# A nanobody facing the YeaI protein of Clostridium scindens

## The surface under the binder

What does the binder have to cover? The target is inner membrane protein YeaI from Clostridium scindens, and the stretch used here may be one domain of it. The binder is a nanobody, a single antibody domain that reaches its target mainly through three loops, CDR1, CDR2 and CDR3. Residues of both proteins are counted in order along each chain shown, not by an antibody numbering scheme.

Target sequence: MAYKDLLTGLSTRNELEDFMSSHLKNGYSGMLLEIDIHDFRGINLKYGYQMGDRLLKRVAQIAEKMAEGCGVAARIGLDIFAIFFTEEAKREQVYQDYNNKARN
Starting binder sequence: DVQLQESGGGLVQAGGSLRLSCAASGSILGMYAVGWWRQAPGKEREFVARIDNGGDPRLADSVKGRFTISIDSAENTLALQMNRLKPEDTAVYYCFALKYPTYWGQGTQVTVSS

Co-folded model of the target and the binder:
């Protein structure tokens, strides 16, 4: 069973790290984007924890949208998010070549 | 290795419905995510829908409210219910499974006539 972040529903740090490690060990490449919320603790102090939680959920929604193809989005810290993108172009090219050979 | 096979494509009138299925040789519940992409003639591949393991379904804006994605764990299949089809939904639909690496099916043609 995969563990999800209870507030945002994103993957956890461990799930992301396991996915990336396996992907790279199998010879595939990717790109990692890390997103930090500037002064998140200050936002909680000024506007309260309910507003902080709403901000976290909004950032998570954006991260999910960015990863909706062949990517993985995770909350990896209090105010830190990460997205690992698999290389769609290289895999797409190999996939198209395979399909062409299969038809022939 | 995971092998994916789509079925259920065909010709349908605009406004009609189709249900696509994707059979997998490995457990779908063991995948990080499963989903559908599509490619219309002369266009780039387009995300349609996916389900992450333990997560809610996510759909592209262009198909929200019309398409539903689901997993049948007993049959080990992924389904895409397509309602209120439009001519612009005409494409080859590909099943994918995100694991290590990503696996793709061969595609099934959906043609929506006006």
């Amino acid at each position: 069973m995969a563990y999800k972040d209870l507030l945002t529903g994103l993957s956890t740090r461990n799930e992301l790290e396991d996915f990336m490690s396996s992907h790279l060990k199998n010879g595939y490449s990717g790109m990692l984007l890390e997103i930090d919320i500037h002064d998140f603790r200050g936002i909680n102090l000024k506007y309260g924890y309910q507003m902080g939680d709403r901000l976290l959920k909004r950032v998570a929604q954006i991260a999910e949208k960015m990863a909706e193809g062949c990517g993985v989005a995770a909350r990896i810290g209090l105010d830190i998010f990460a997205i690992f993108f698999t290389e769609e172009a290289k895999r797409e090219q190999v996939y198209q070549d395979y399909n062409n050979k299969a038809r022939n | 290795d995971v092998q994916l096979q789509e079925s259920g494509g065909g010709l349908v009138q605009a406004g009609g419905s189709l249900r696509l299925s994707c059979a997998a040789s490995g457990s779908i519940l063991g995948m990080y995510a499963v989903g559908w992409w599509r490619q219309a003639p002369g266009k780039e591949r387009e995300f349609v829908a996916r389900i992450d393991n333990g997560g809610d379904p996510r759909l592209a804006d262009s198909v929200k409210g019309r398409f539903t994605i689901s997993i049948d764990s007993a049959e080990n299949t992924l389904a895409l219910q397509m309602n209120r089809l439009k001519p612009e939904d005409t494409a080859v639909y590909y099943c994918f499974a995100l694991k290590y690496p990503t696996y793709w099916g061969q595609g099934t043609q959906v043609t929506v006539s006006s």

The target surface considered here is mixed. Its helices offer acids (Glu15, Asp18, Glu64), the aromatic Phe19, and polar residues such as Ser22, His23 and Asn26. A strand adds Gly71 and Val72. The loops bring Lys4, Ser11, Tyr28, Glu68, Gly69, Cys70 and Thr86. So there is negative charge, some greasy surface, and a glycine-rich stretch with exposed backbone.

How are the answers known? Structures and outcomes alike are computed: a model's judgement, not a laboratory test, settles every label. Each variant is compared with the incumbent, the best design so far, and replaces it only if it is predicted to be better. The first incumbent is the starting design, whose placement on the target is not predicted with confidence.

## CDR3 and CDR2 on the starting design

If the Leu98 to Lys variant were made, would it lose grip on the target?

Result: Yes, its grip is predicted to loosen, and the starting design remains the incumbent. Leu98 sits in CDR3. Neither version has a placement reliable enough to read contacts from, so the structure does not explain the drop. What is certain is the chemistry: a greasy side chain gives way to a charged one, which probably costs more if the spot is buried.

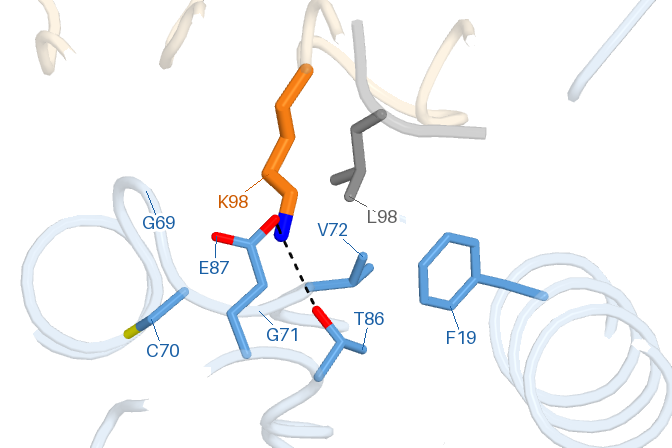
Close-up of Leu98 to Lys, old side chain gray and new one orange, with target residues including Phe19, Cys70, Val72 and Glu87 in blue. These views use one predicted model apiece and draw its polar contacts as dashes; the discussion ignores those that don't recur across predictions.

Does the variant carrying Arg50 to Leu and Gly54 to Asp retain, exceed or fall short of the incumbent's binding?

Result: It is predicted to fall short, so neither swap is kept. Both positions are in CDR2, and again no trustworthy contacts exist before or after. One swap removes a positive charge and the other adds a negative one. On a surface with several acids, that shift may be unfavorable, but the two changes came together and cannot be judged apart.

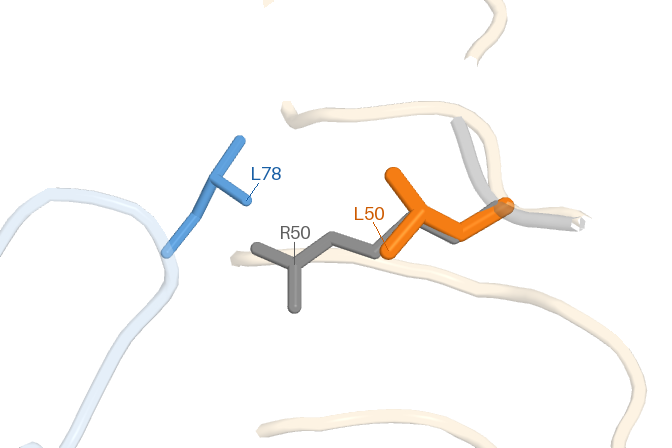
Close-up of Arg50 to Leu, with the old binder laid onto the new pose and the target's Leu78 drawn.

## The tip of CDR3

Is Pro101 to Thr bad news for the binder?

Result: No, it is good news: binding is predicted to improve, and Thr101 enters the incumbent. Pro101 had no dependable contact to describe, whereas Thr101 rests against the target's Tyr28. Proline stiffens the backbone, so its removal may let this part of CDR3 settle against the target.

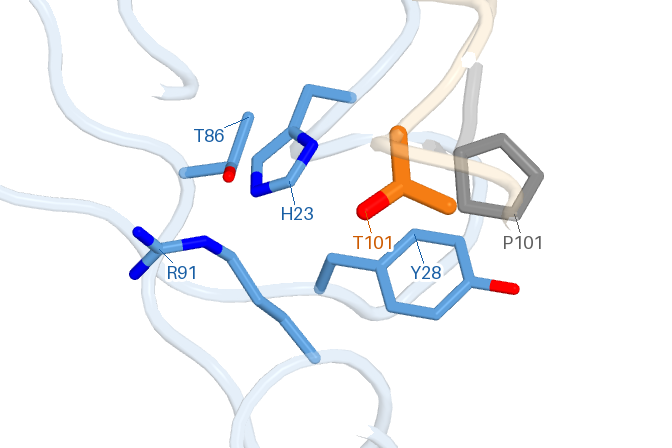
Close-up of Pro101 to Thr, with the target's His23, Tyr28, Thr86 and Arg91 drawn.

Could Thr102 to Tyr, the next residue along CDR3, boost binding to the target?

Result: Yes, it is predicted to boost binding, and Tyr102 joins Thr101 in the incumbent. Thr102 had a hydrogen bond to the target's Thr86. Tyr102 instead lies along Gly69, Cys70 and Gly71, and its side chain hydrogen-bonds to the backbone of both glycines. The binder also shifts, and CDR2 pays for it: Arg50 loses hydrogen bonds to the backbone of Ala67 and Gly71, and the backbone of Asn53 loses one to Lys4. The likely reason for the net gain is that a broad aromatic ring with a hydroxyl covers the glycine-rich stretch better than a small threonine.

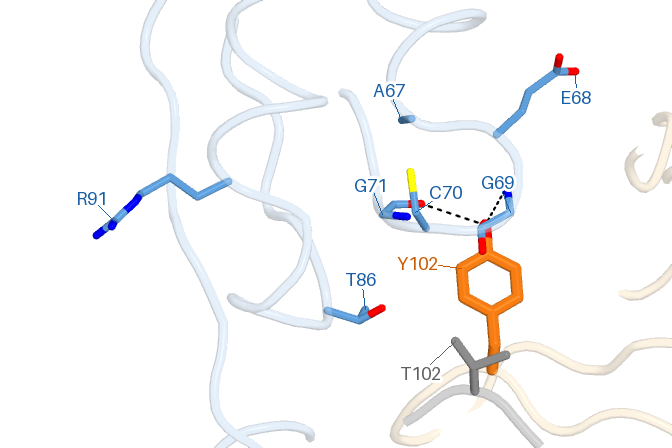
Close-up of Thr102 to Tyr, with target residues including Gly69, Cys70, Gly71 and Thr86 drawn.

Does Tyr102 to Lys improve binding, or is it a liability?

Result: It is a predicted liability, and Tyr102 stays. Lys102 forms a salt bridge with the target's Glu87 but gives up all of the tyrosine's contacts with Gly69, Cys70 and Gly71. Arg50 regains its bonds to the backbone of Ala67 and Gly71, while Trp37 leaves Glu68 and Tyr100 leaves Tyr28. It seems that one new charge pair does not make up for the lost aromatic contact.

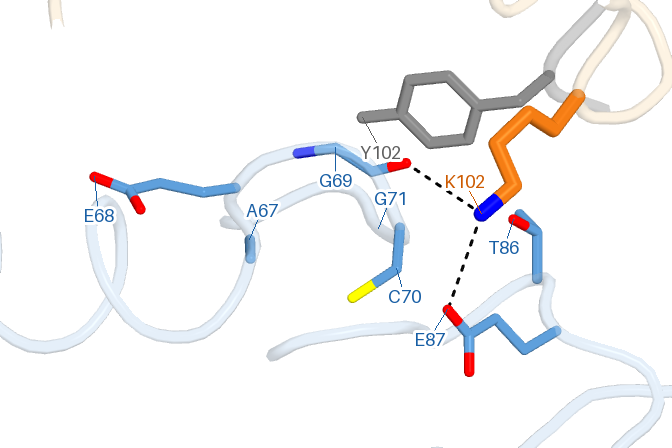
Close-up of Tyr102 to Lys, with target residues including Gly69, Cys70, Gly71 and Glu87 drawn.

## CDR1 and CDR2 near Lys4 and Glu15

After Ala33 to Ser in CDR1 and Asp52 to Trp in CDR2, made together, does binding to the target go down?

Result: No, it is predicted to go up instead, and both swaps are carried forward. Residue 33 has no lasting contact with the target as either alanine or serine. Asp52 had a salt bridge with Lys4; Trp52 trades it for a wider contact with Lys4, Glu15 and Val72. Elsewhere, the Tyr32 side chain gains a hydrogen bond to the backbone of Phe19, and Arg50 gains a salt bridge with Glu64. The larger contact area of tryptophan may help, but the pair was tested only as a pair, so neither swap can claim the gain.

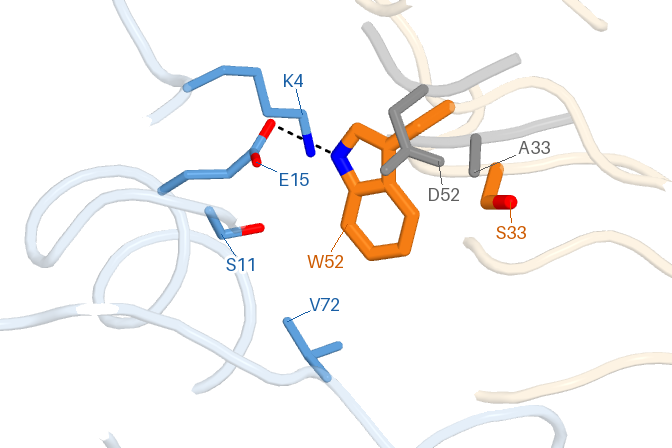
Close-up of Asp52 to Trp and Ala33 to Ser, with the target's Lys4, Ser11, Glu15 and Val72 drawn.

If Trp52 went back to Asp while Gly54 became Ala, both in CDR2, would the variant lose grip?

Result: No, its grip is predicted to stay about the same, so the incumbent is unchanged. Asp52 only grazes Lys4, and the contacts with Glu15 and Val72 are gone. In their place, Ala54 sits against Lys4 and Asn53 hydrogen-bonds to it. Asp1 loses its bond to Tyr28, and Tyr102 no longer rests against Gly71. The new contacts on Lys4 may balance the losses. This also suggests that Trp52 is not strictly required.

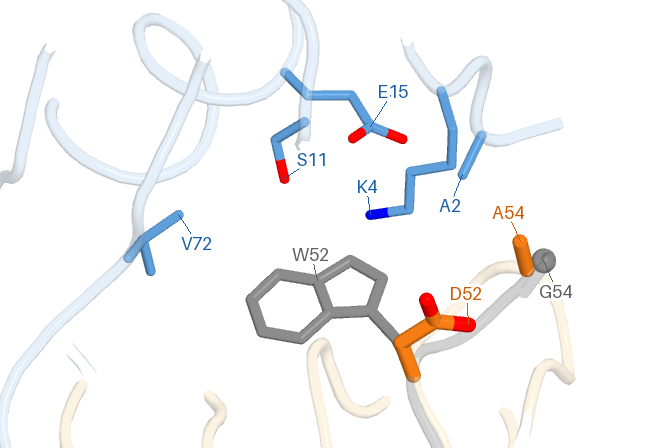
Close-up of Trp52 to Asp and Gly54 to Ala, with target residues including Lys4, Glu15 and Val72 drawn.

Does the Asp56 to Arg variant retain, exceed or fall short of the incumbent's binding?

Result: It is predicted to retain it, roughly, and Asp56 stays. This CDR2 position has no lasting contact with the target in either form, so even a reversed charge may have little to act on. Three hydrogen bonds do vanish elsewhere: Asp1 and Tyr103 to Tyr28, and Tyr32 to the backbone of Phe19. The level result is a useful warning that counting such bonds does not predict the outcome.

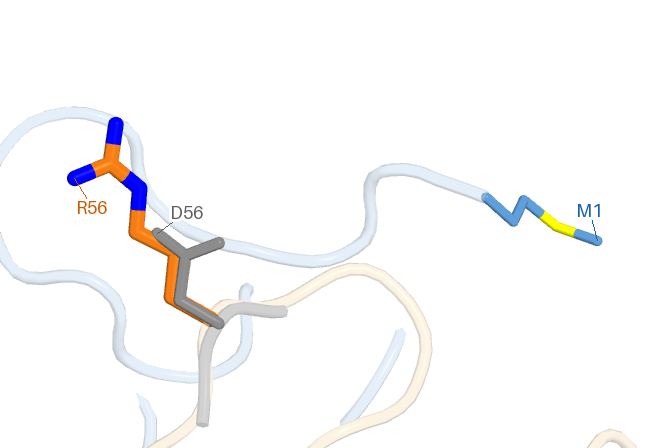
Close-up of Asp56 to Arg, with the target's Met1 drawn.

## Between CDR3 and CDR2

Is Tyr103 to Val, in CDR3, bad news for the binder?

Result: Yes, very bad news: binding is predicted to fall by a large margin, and Tyr103 stays. Tyr103 hydrogen-bonds to the target's Tyr28, while Val103 has no lasting contact. The binder shifts, Trp52 leaves Glu15 and Val72, and Tyr32 swaps its bond to Phe19 for contacts with Ser11 and Val72. The previous variant lost the same bond to Tyr28 without harm, so that bond alone is not the explanation. Valine also lacks the aromatic ring, whose loss may unsettle the loop.

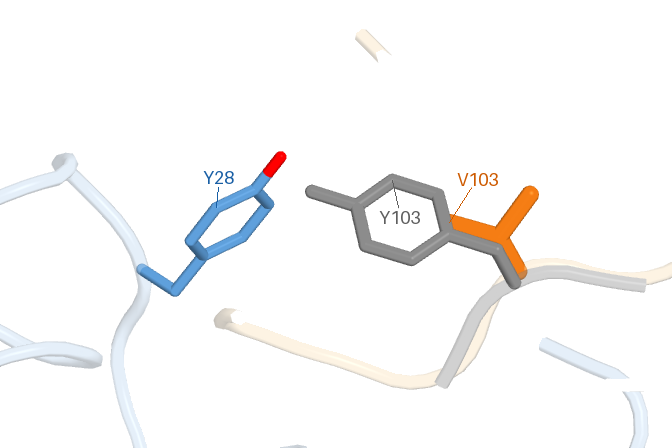
Close-up of Tyr103 to Val, with the target's Tyr28 drawn.

Could Trp52 to Asp together with Asp56 to Arg, both in CDR2, boost binding?

Result: No, the pair is predicted to weaken binding, and neither swap is kept. Asp52 has no lasting contact here, so the tryptophan's hold on Lys4, Glu15 and Val72 is simply lost. Arg56 finds no partner either. Tyr32 also drops its bond to Phe19, and Tyr102 pulls away from Gly71. Since Asp56 to Arg alone is predicted to be neutral, the loss of Trp52 is a plausible cause, though that swap was never tried alone.

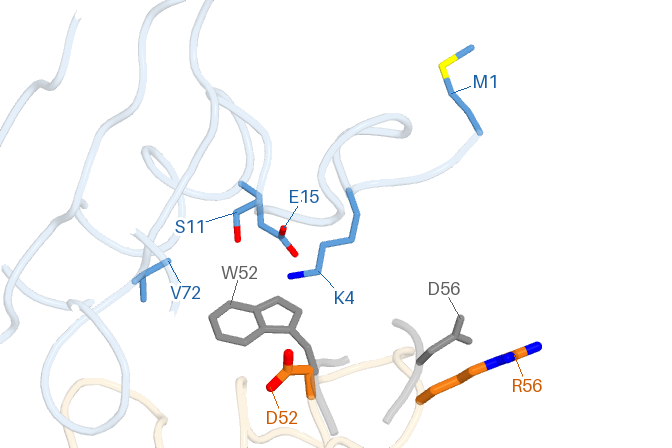
Close-up of Trp52 to Asp and Asp56 to Arg, with target residues including Lys4, Glu15 and Val72 drawn.

Does Gly54 to Ala, by itself in CDR2, improve binding, or is it a liability?

Result: It is a severe liability by prediction, and Gly54 stays. The residue itself hardly matters as a contact: glycine grazes Lys4, alanine grazes Tyr3. The larger change is next door, where Trp52 loses Glu15 and Val72. The same alanine was tolerated alongside Asp52, so the added methyl group may crowd the loop only when the bulky tryptophan is present.

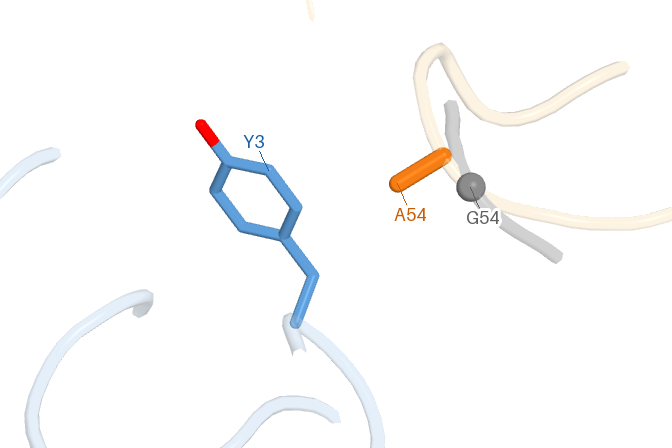
Close-up of Gly54 to Ala, with the target's Tyr3 drawn.

After Lys99 to Pro in CDR3, does binding to the target go down?

Result: Yes, it is predicted to go down, and Lys99 stays. Either residue makes only a light touch on Phe19, so the direct contact explains little. Its surroundings rearrange: Trp52 leaves Glu15, Asp1 loses Tyr28, and Tyr32 exchanges its bond to Phe19 for contacts with Ser11 and Val72. Tyr100 gains a contact with Ser22. Proline's stiffness probably forces the loop into a less suitable shape.

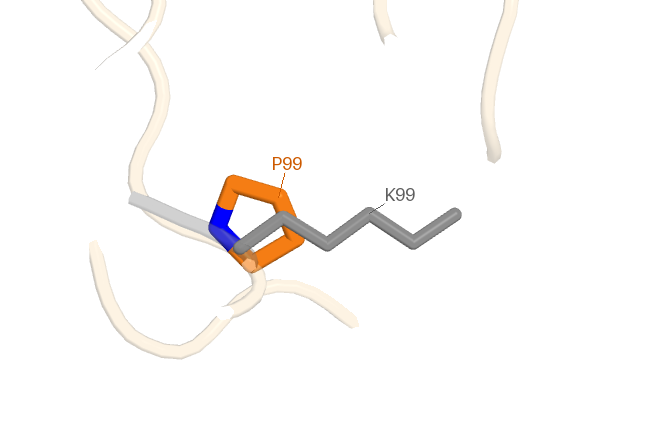
Close-up of Lys99 to Pro, with no target residue close enough to be drawn.

If the Gly55 to Lys variant were made, again in CDR2, would it lose grip?

Result: Yes, its grip is predicted to loosen greatly, and Gly55 stays. Neither residue holds a lasting contact with the target. Asn53 gains a hydrogen bond to Glu15, but Trp52 loses Val72. Those changes look too small for so large a drop. A long charged side chain in place of the flexible glycine may disturb the loop, but the contacts do not prove it.

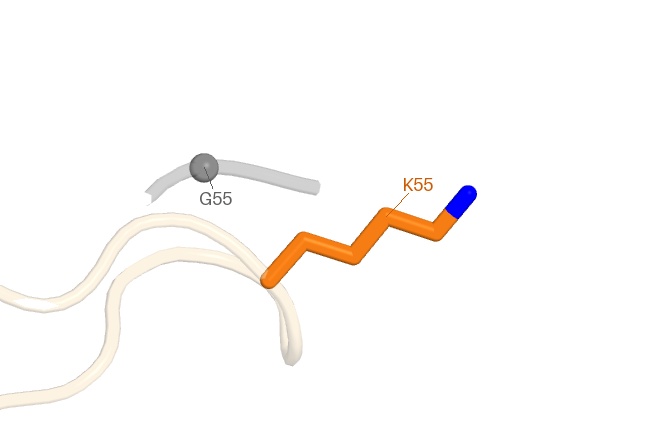
Close-up of Gly55 to Lys, with the old binder laid onto the new pose and no target residue close enough to be drawn.

## CDR1 against Phe19, with CDR2 beside it

Does the Tyr32 to Trp variant retain, exceed or fall short of the incumbent's binding?

Result: It is predicted to fall far short, and Tyr32 stays. In the incumbent, this CDR1 residue lies against Glu15 and Phe19, and its side chain hydrogen-bonds to the backbone of Phe19. With Trp32, the model no longer places the binder reliably, so no contacts can be compared. Tryptophan is aromatic too, but it is larger and has no hydroxyl, which may make it a poor fit.

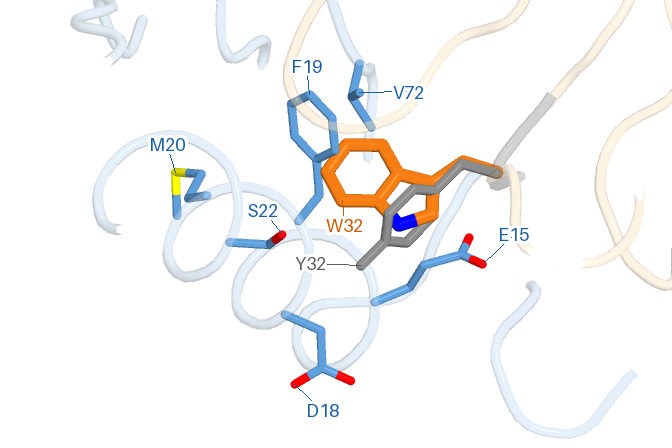
Close-up of Tyr32 to Trp, with the variant laid onto the earlier design's pose and target residues including Glu15, Phe19 and Val72 drawn.

Are Gly54 to Ala and Asp56 to Arg, combined in CDR2, bad news for the binder?

Result: Yes, the pair is predicted to weaken binding greatly, and the incumbent stands. Ala54 has no lasting contact, Arg56 merely grazes Gly9, and Trp52 again loses Glu15 and Val72. Asp1 also loses its bond to Tyr28. Alone, the arginine was neutral and the alanine severely harmful, so the alanine probably accounts for most of the predicted damage.

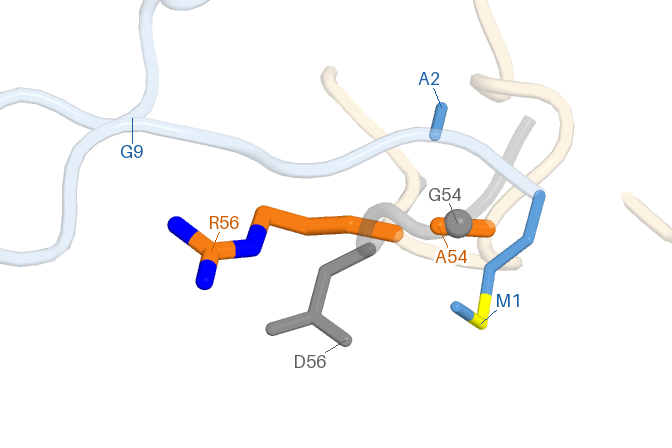
Close-up of Asp56 to Arg and Gly54 to Ala, with the target's Met1, Ala2 and Gly9 drawn.

Could Tyr32 to Val boost binding?

Result: No, binding is predicted to drop by a wide margin, and Tyr32 is kept. Val32 only skims Phe19; the contact with Glu15 and the hydrogen bond are gone, and Trp52 loses Glu15 and Val72 as well. Valine has neither a ring nor a polar group, so it probably cannot replace what tyrosine does here.

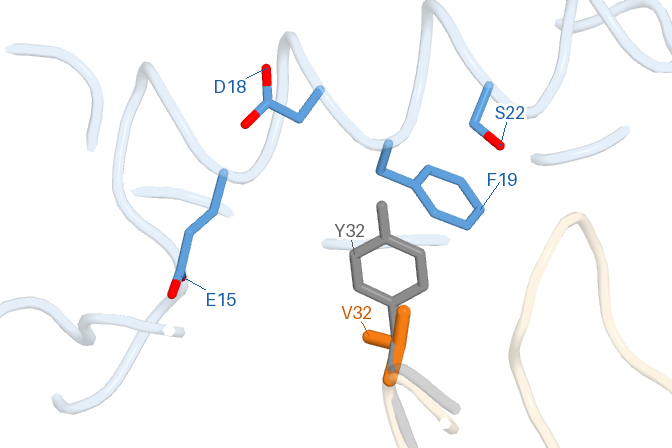
Close-up of Tyr32 to Val, with the target's Glu15, Asp18, Phe19 and Ser22 drawn.

Do Tyr32 to His and Gly54 to Ala, made together, improve binding, or are they a liability?

Result: They are a heavy liability by prediction, and the incumbent is unchanged. His32 finds a hydrogen bond to Glu15 and rests against Val72, but it gives up Phe19. Ala54 has no lasting contact, and Trp52 loses Glu15 and Val72. Because the alanine is severely harmful alone, the share due to histidine remains unknown.

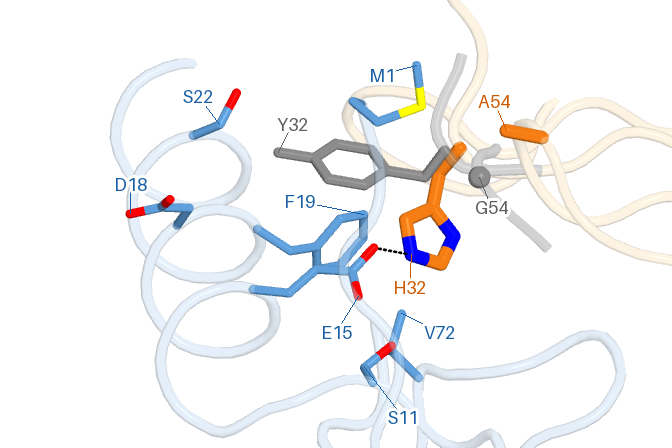
Close-up of Tyr32 to His and Gly54 to Ala, with target residues including Glu15, Phe19 and Val72 drawn.

## What this target wants from a binder

Which design stands at the end? It is the one carrying Ser33, Trp52, Thr101 and Tyr102, predicted to be far better than the start, with moderate confidence in its interface.

Final binder sequence: DVQLQESGGGLVQAGGSLRLSCAASGSILGMYSVGWWRQAPGKEREFVARIWNGGDPRLADSVKGRFTISIDSAENTLALQMNRLKPEDTAVYYCFALKYTYYWGQGTQVTVSS

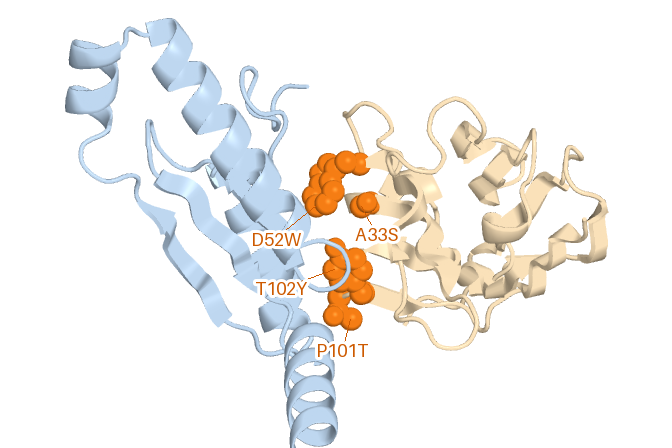
The whole final complex, target pale blue and binder pale orange, with the side chains that differ from the start as orange spheres.

Which positions carry the interface, and what do they need? In CDR3, the predictions favor a tyrosine at 102, where it covers Gly69, Cys70 and Gly71; threonine and lysine both did worse. They favor threonine over proline at 101 and tyrosine over valine at 103, beside Tyr28. Leu98, which rests against Phe19 in the final model, is predicted to be better greasy than charged.

In CDR1, the predictions favor leaving Tyr32 alone: tryptophan and valine were each far worse, and histidine failed in company with another harmful swap. In CDR2, a broad aromatic at 52 can cover Lys4, Glu15 and Val72, though aspartate held level when Ala54 came with it. Arg50 and Arg58 pair with the acids Glu64 and Glu68 in the final model, which suits positive charge, but Arg50 was tested only in a pair and Arg58 not at all.

What should be avoided? The predictions speak against filling Gly54 while Trp52 is present, against lysine at Gly55, and against proline at 99. Position 56 seems free to vary on its own. The broader lesson is that a residue with little contact of its own can still matter, probably by holding its loop in shape.